Amino acid replacements in an antibody Fv designed against sulfide:quinone oxidoreductase

The starting design was an antibody Fv modelled against loops and helices of sulfide:quinone oxidoreductase from Thalassospira, of which the sequence below may be one domain. All structures and binding outcomes were computed, and nothing was measured.

Target sequence: MKRLSDDLTVSPQLPLEAIDEIAKAGYKTIICNRPDDEDPGQPSFAEISAKAEAAGIKAIFQPVVSGNVTDADADAFAANLADAAKPIFAYCRTGTRCTILWSLANAGALPVQDIIKSASDAGYDMSPLLPRIAARA

Starting design: VH: QVQLVQSGAEVKKPGASVKVSCKAFGYTFLMALVHWVRQAPGQGLEWVGWIIFGSGNTNYAQKFQGRVTMTRDTSISTAYMELSRLRSDDTAVYYCARENQLREVLGIWGQGTMVTVSS VL: DIQMTQSPSSVSASVGDRVTIACRASESIGNFLNWYQQRPGKAPQLLIYAASNLESGVPSRFSGSGSGTDFTLTINSLQPEDFATYYCQQDYNSPLTFGGGTKLEIK

Residues are numbered sequentially along each chain, with antibody residues marked VH or VL. In CDR-H1, VH F29 and M31 lay against the target loop around G123 and Y124, and VH Y27 hydrogen-bonded to target S120. VH L33, W50, I52 and N57 covered target P12, R93 and T94. In CDR-H3, VH L102 rested on a hydrophobic patch, VH Q101 hydrogen-bonded to the backbone of target G123 and D125, and VH E99 and E104 formed salt bridges with target R93. VL F32 met target V65, while VL S94 and VH N59 engaged the acidic loop around target D39. Each mutant was compared with the parent sequence, meaning the best design at that point.

With VH M31N+R103V, computed binding went down sharply. VH M31 had contacted target P12, G123 and Y124, whereas VH R103 had no consistent partner. The mutant could not be placed reliably on the target, and the effects of the replacements could not be separated.

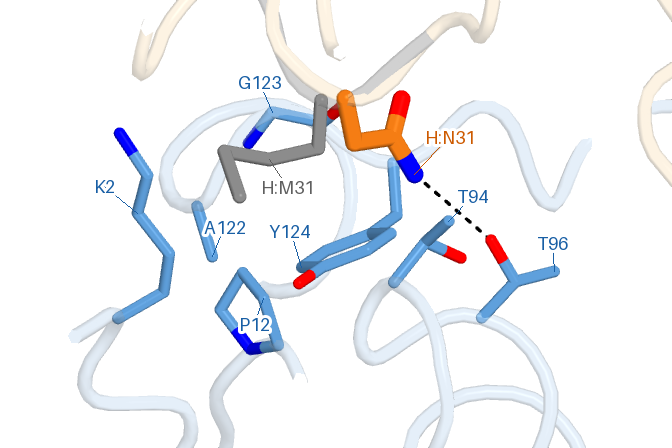
VH M31N near target P12, G123 and Y124, with the old side chain in gray, the new one in orange and target residues in blue. Each close-up shows one of several predicted models, with close polar atoms joined by dashes; the discussion ignores those that don't recur across predictions.

VH L30G was predicted to be harmless but brought no gain, so it was not kept. Leucine and glycine alike only grazed target G123, suggesting that this side chain contributed little. Neighbouring VH F29 lost its packing against target S120, G123 and Y124 without evident cost.

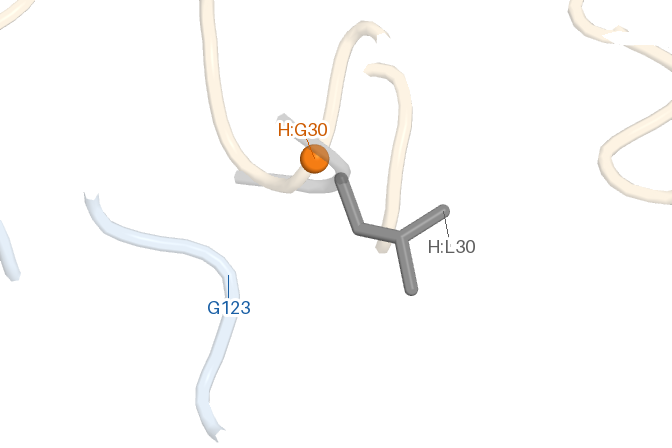
VH L30G beside target G123.

VH E104W underperformed by a wide margin in silico. The glutamate had made a hydrogen bond to target S66 and a salt bridge with target R93. Tryptophan is bulky and cannot form a salt bridge, which may explain the loss, although no dependable model of the complex emerged.

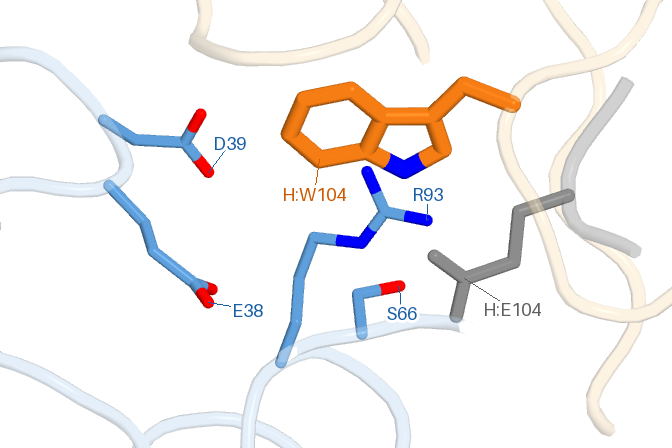
VH E104W laid onto the parent pose, with target E38, D39, S66 and R93.

Predicted affinity fell steeply with VH Y27V+F29T. Valine cannot reproduce the hydrogen bond from VH Y27 to target S120, and threonine offers much less surface than the VH F29 ring had presented to target S120, G123, Y124 and D125. The mutant's placement was uncertain, and either replacement could have been responsible.

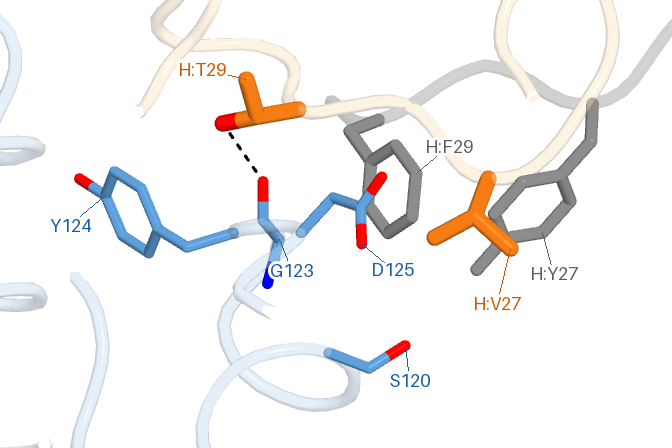
VH Y27V+F29T with target S120, G123, Y124 and D125.

VH M31N+L102I came out far behind in the prediction. It altered both the methionine beside target P12 and Y124 and the leucine on target I100, M126, P128 and L129. Asparagine was the larger chemical change, but the pair did not isolate its effect, and the mutant's contacts could not be established.

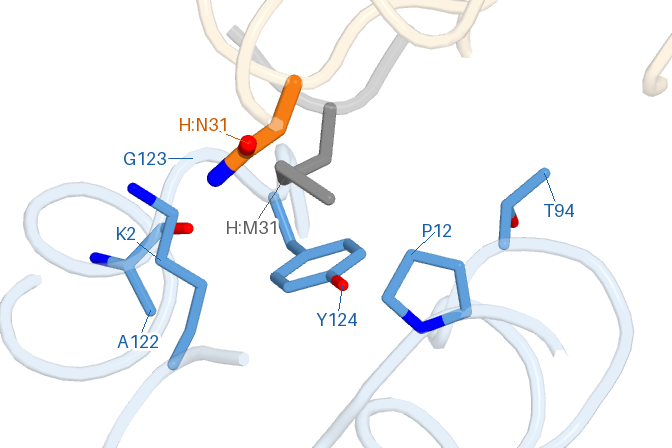
VH M31N superimposed on the parent pose, near target P12, G123 and Y124.

VH M31K was predicted to be very harmful, and its binding mode was left unresolved. Lysine is long and flexible like methionine but ends in a positive charge. Length alone therefore seemed insufficient, and the surface formed by target P12 and Y124 probably favored a nonpolar partner.

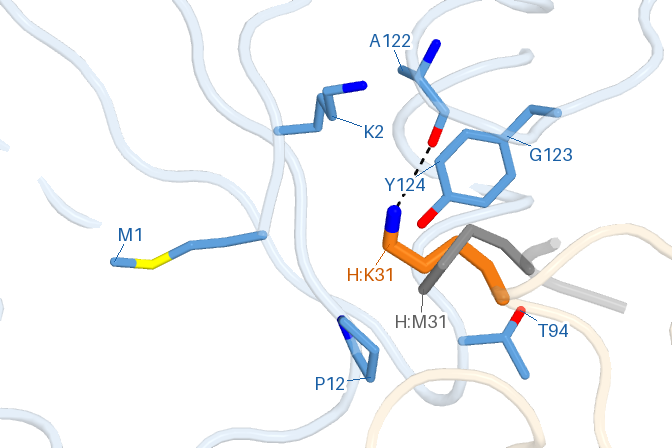
VH M31K among target K2, P12, G123 and Y124.

VH L102I + VL F32L outperformed the starting design in silico and became the parent sequence. VH I102 retained the contacts with target I100, M126, P128 and L129, and VL L32 stayed on target V65. New packing appeared between VH Q101 and target T96 and Y124, and between VL N93 and target E38. Meanwhile, VH E99 and E104 lost their salt bridges to target R93, and VH Q101 lost its hydrogen bond to target G123. A better fit may have outweighed these losses, though neither replacement could be credited alone.

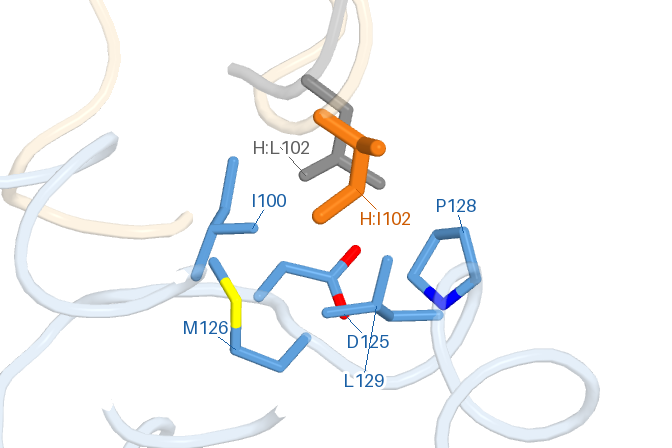
VH L102I against target I100, M126, P128 and L129.

For VH I102Y + VL S94Y, computed binding went down greatly. VH Y102 kept contact with target P128 and L129 but lost target I100 and M126, suggesting that the ring fitted the patch poorly. VL Y94 gave up the serine's hydrogen bond to target D39 for packing and a hydrogen bond with target R93. The salt bridges from VH E99 and E104 returned without rescuing the mutant.

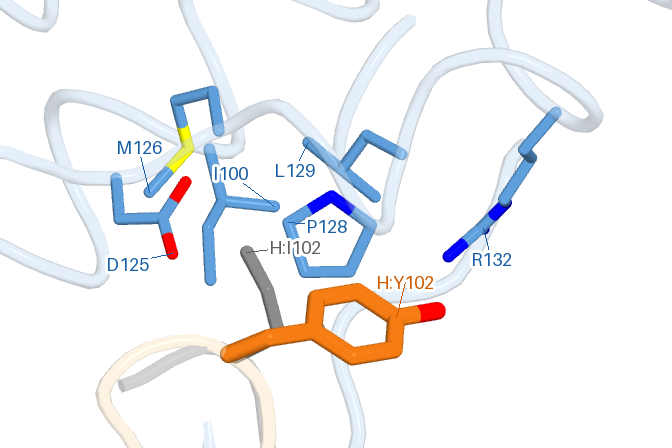
VH I102Y with target I100, M126, P128 and L129.

VH M31N+I102L strongly underperformed the parent sequence in silico. VH N31 preserved the backbone hydrogen bond with target G123 and bonded to the backbone of target A122, but lacked the methionine's packing on target K2, P12 and G123. The restored VH L102 missed target L129, and VH Q101 no longer lay against target T96 and Y124. Reduced packing at either site could have accounted for the result.

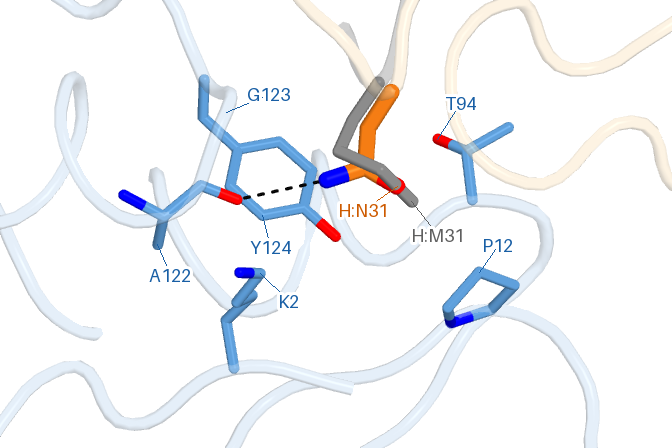
VH M31N with target K2, P12, A122, G123 and Y124.

VH E99Q caused a large fall in predicted affinity. Glutamine has nearly the shape of glutamate without its charge, so attraction to target R93 may have mattered. However, VH E99 only brushed that arginine in the parent model, and the mutant gave no trustworthy complex, so the contacts did not explain the size of the effect.

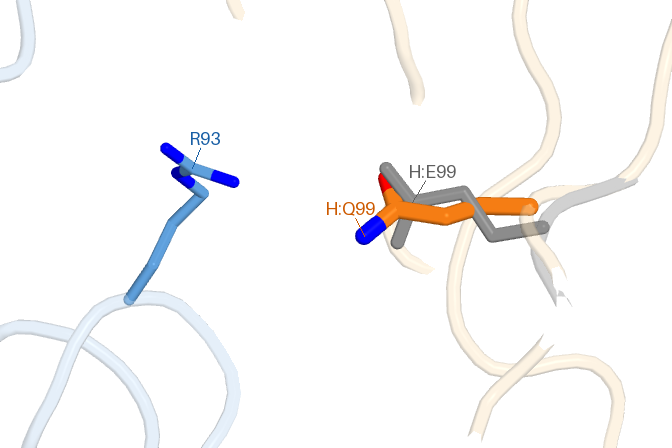
VH E99Q overlaid on the parent pose beside target R93.

The mutant VH L30N + VL L32F came out far behind in the prediction. In the parent, VH L30 had made marginal contact with target G123 and VL L32 had rested on target V65, but the mutant's orientation was unclear. The earlier tolerance of glycine at VH 30 hinted that the VL reversion mattered, although asparagine could have carried its own penalty.

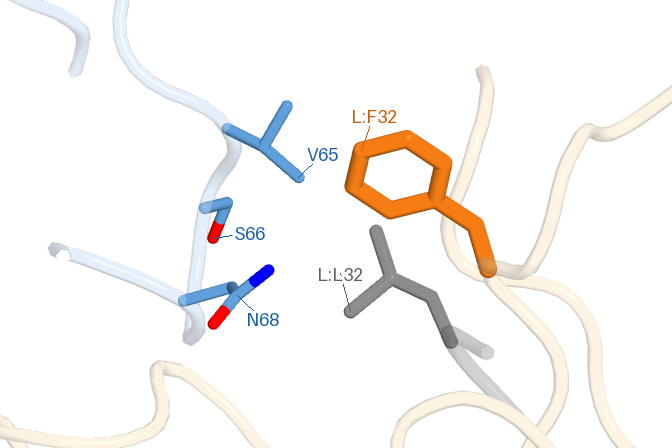
VL L32F near target V65, S66 and N68.

On its own, VL S94Y was predicted to be highly harmful. The serine had sat against target D39 and hydrogen-bonded to it, while its backbone paired with that of target E38. Tyrosine was probably too large for this close approach, though no reliable structure was available to confirm it. This replacement could thus have sufficed for the loss seen when it accompanied VH I102Y.

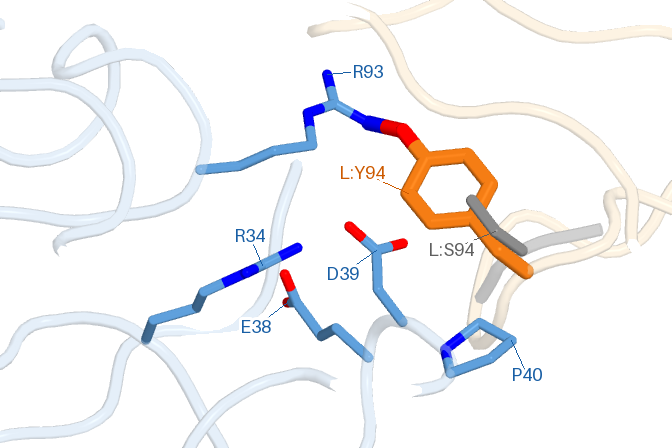
VL S94Y with target E38, D39, P40 and R93.

Predicted affinity rose with VL N93R, which was carried forward. Both asparagine and arginine lay against target E38, and no new salt bridge appeared. A positive charge near the acidic run of target D37, E38 and D39 plausibly added longer-range attraction, but the contacts themselves showed no cause for the gain.

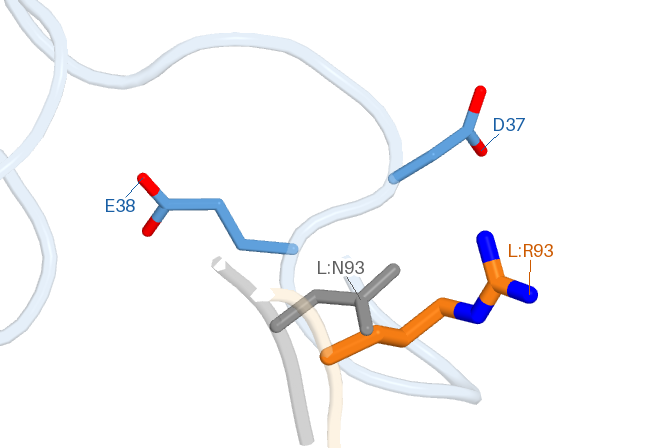
VL N93R beside target D37 and E38.

VH I52L + VL Y92K came out ahead in the prediction, and both replacements entered the parent sequence. VH L52 contacted target P12 and T94 as isoleucine had, and VH L33 gained packing against target R93. VL Y92 had lacked a regular partner, whereas the lysine lightly touched target E38. Adjusted hydrophobic packing, more positive charge near the acidic loop, or both may have helped.

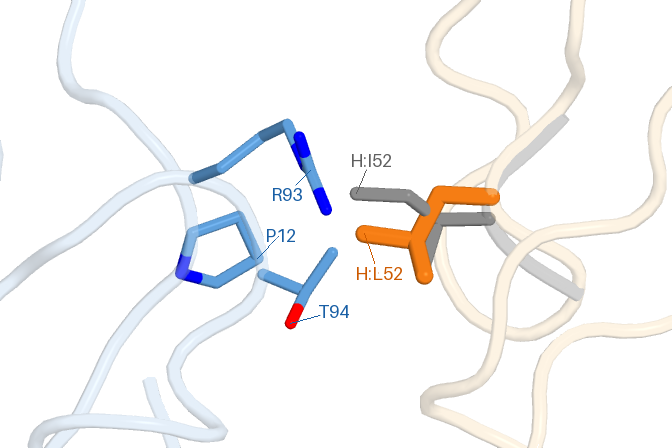
VH I52L with target P12, R93 and T94.

Computed binding went down markedly with VH L30G+M31N. VH N31 hydrogen-bonded to the backbone of target A122 and G123 but lost target P12. VH G30 still skimmed target G123, and VH F29 shed the same packing as with VH L30G alone. Because that single replacement had been neutral in the starting design, VH M31N was the likelier cause.

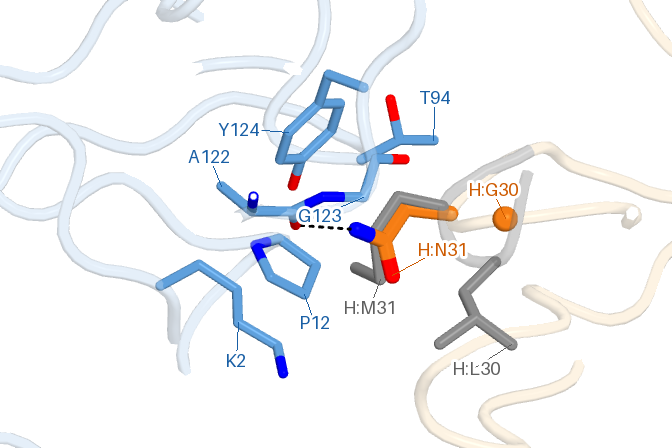
VH L30G+M31N near target P12, A122, G123 and Y124.

VH M31N + VL I29V underperformed severely in silico. Neither residue at VL 29 made sustained contact with the target. VH N31 touched target Y124 and bonded to the backbone of target A122, but lost the packing on target P12 and G123 and the backbone pairing with the latter. VH Q101 also lost its hydrogen bond to target D125. These changes again pointed to VH 31, without excluding an indirect effect of VL I29V.

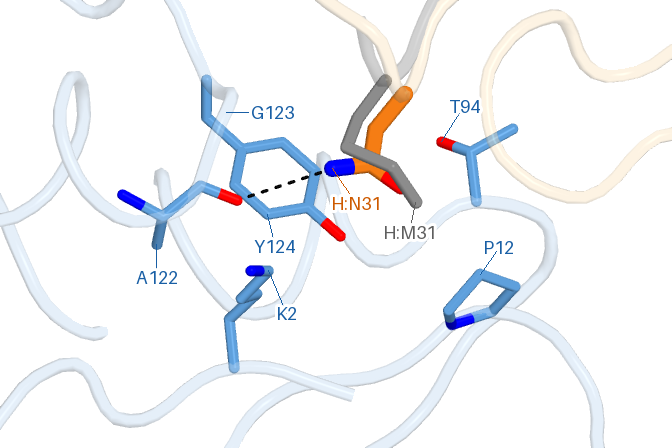
VH M31N shown with target P12, A122, G123 and Y124.

With VH L33E+E104Y, predicted affinity fell far below that of the parent sequence. VH E33 formed a salt bridge with target R93 and stayed against target T94, but VH E99 lost its own bridge to that arginine. In this parent, VH E104 had paired with target R93 and R97 and hydrogen-bonded to target S66, whereas tyrosine merely leaned on target S66 and R93. VH Q101 also lost packing against target Y124 and D125. The new carboxylate apparently could not stand in for the original charged network.

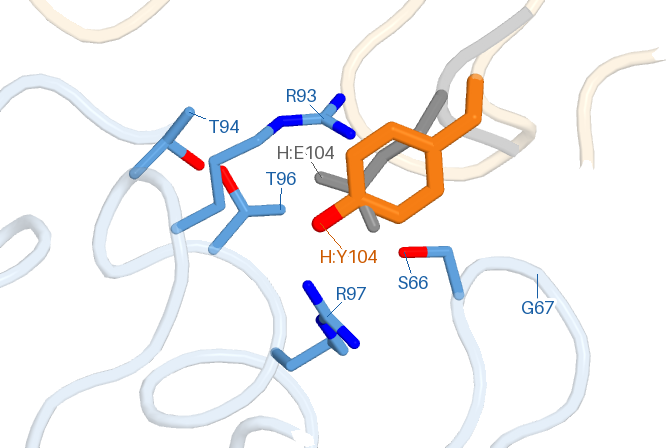
VH E104Y among target S66, R93, T96 and R97.

The best design overall carried VH I52L+L102I and VL F32L+Y92K+N93R. It came out far ahead of the starting design in the prediction, and its interface was modelled with confidence.

Final design: VH: QVQLVQSGAEVKKPGASVKVSCKAFGYTFLMALVHWVRQAPGQGLEWVGWILFGSGNTNYAQKFQGRVTMTRDTSISTAYMELSRLRSDDTAVYYCARENQIREVLGIWGQGTMVTVSS VL: DIQMTQSPSSVSASVGDRVTIACRASESIGNLLNWYQQRPGKAPQLLIYAASNLESGVPSRFSGSGSGTDFTLTINSLQPEDFATYYCQQDKRSPLTFGGGTKLEIK

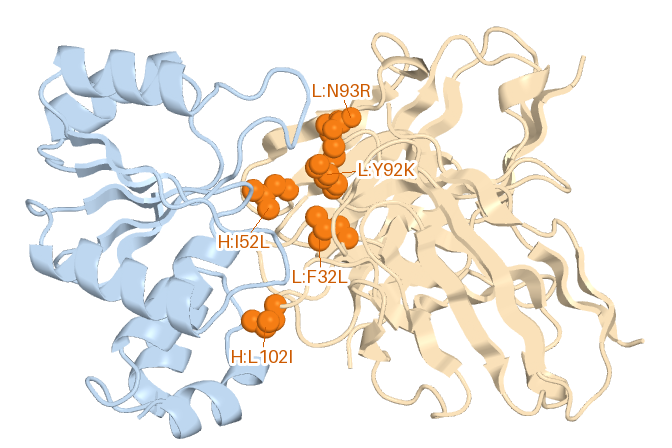
The whole final complex, with the target in pale blue, the antibody in pale orange and side chains that differ from the start as orange spheres.

The predictions favored nonpolar side chains of moderate size on the target's hydrophobic surfaces. These were VH M31 on target P12 and Y124, VH L52 on target P12 and T94, VH I102 on target I100, M126, P128 and L129, and VL L32 on target V65, although the last three were gained only in paired replacements. They also favored complementary charge, with VH E99 and E104 facing target R93, VH E104 reaching target R97, and basic residues at VL 92 and 93 near target D37 and E38. A small hydrogen-bonding serine suited VL 94, next to target D39, and the aromatic pair VH Y27 and F29 was best retained.

The predictions disfavored polar or charged residues at VH 31, even where hydrogen bonds were added, as well as removal of the charge at VH 99 or 104. Large aromatic rings fared poorly at VH 104 and VL 94, and possibly at VH 102. Overall, the models favored a binder that kept its methionine and glutamate anchors, varied its hydrophobic contacts conservatively and presented positive charge to the target's acidic loop.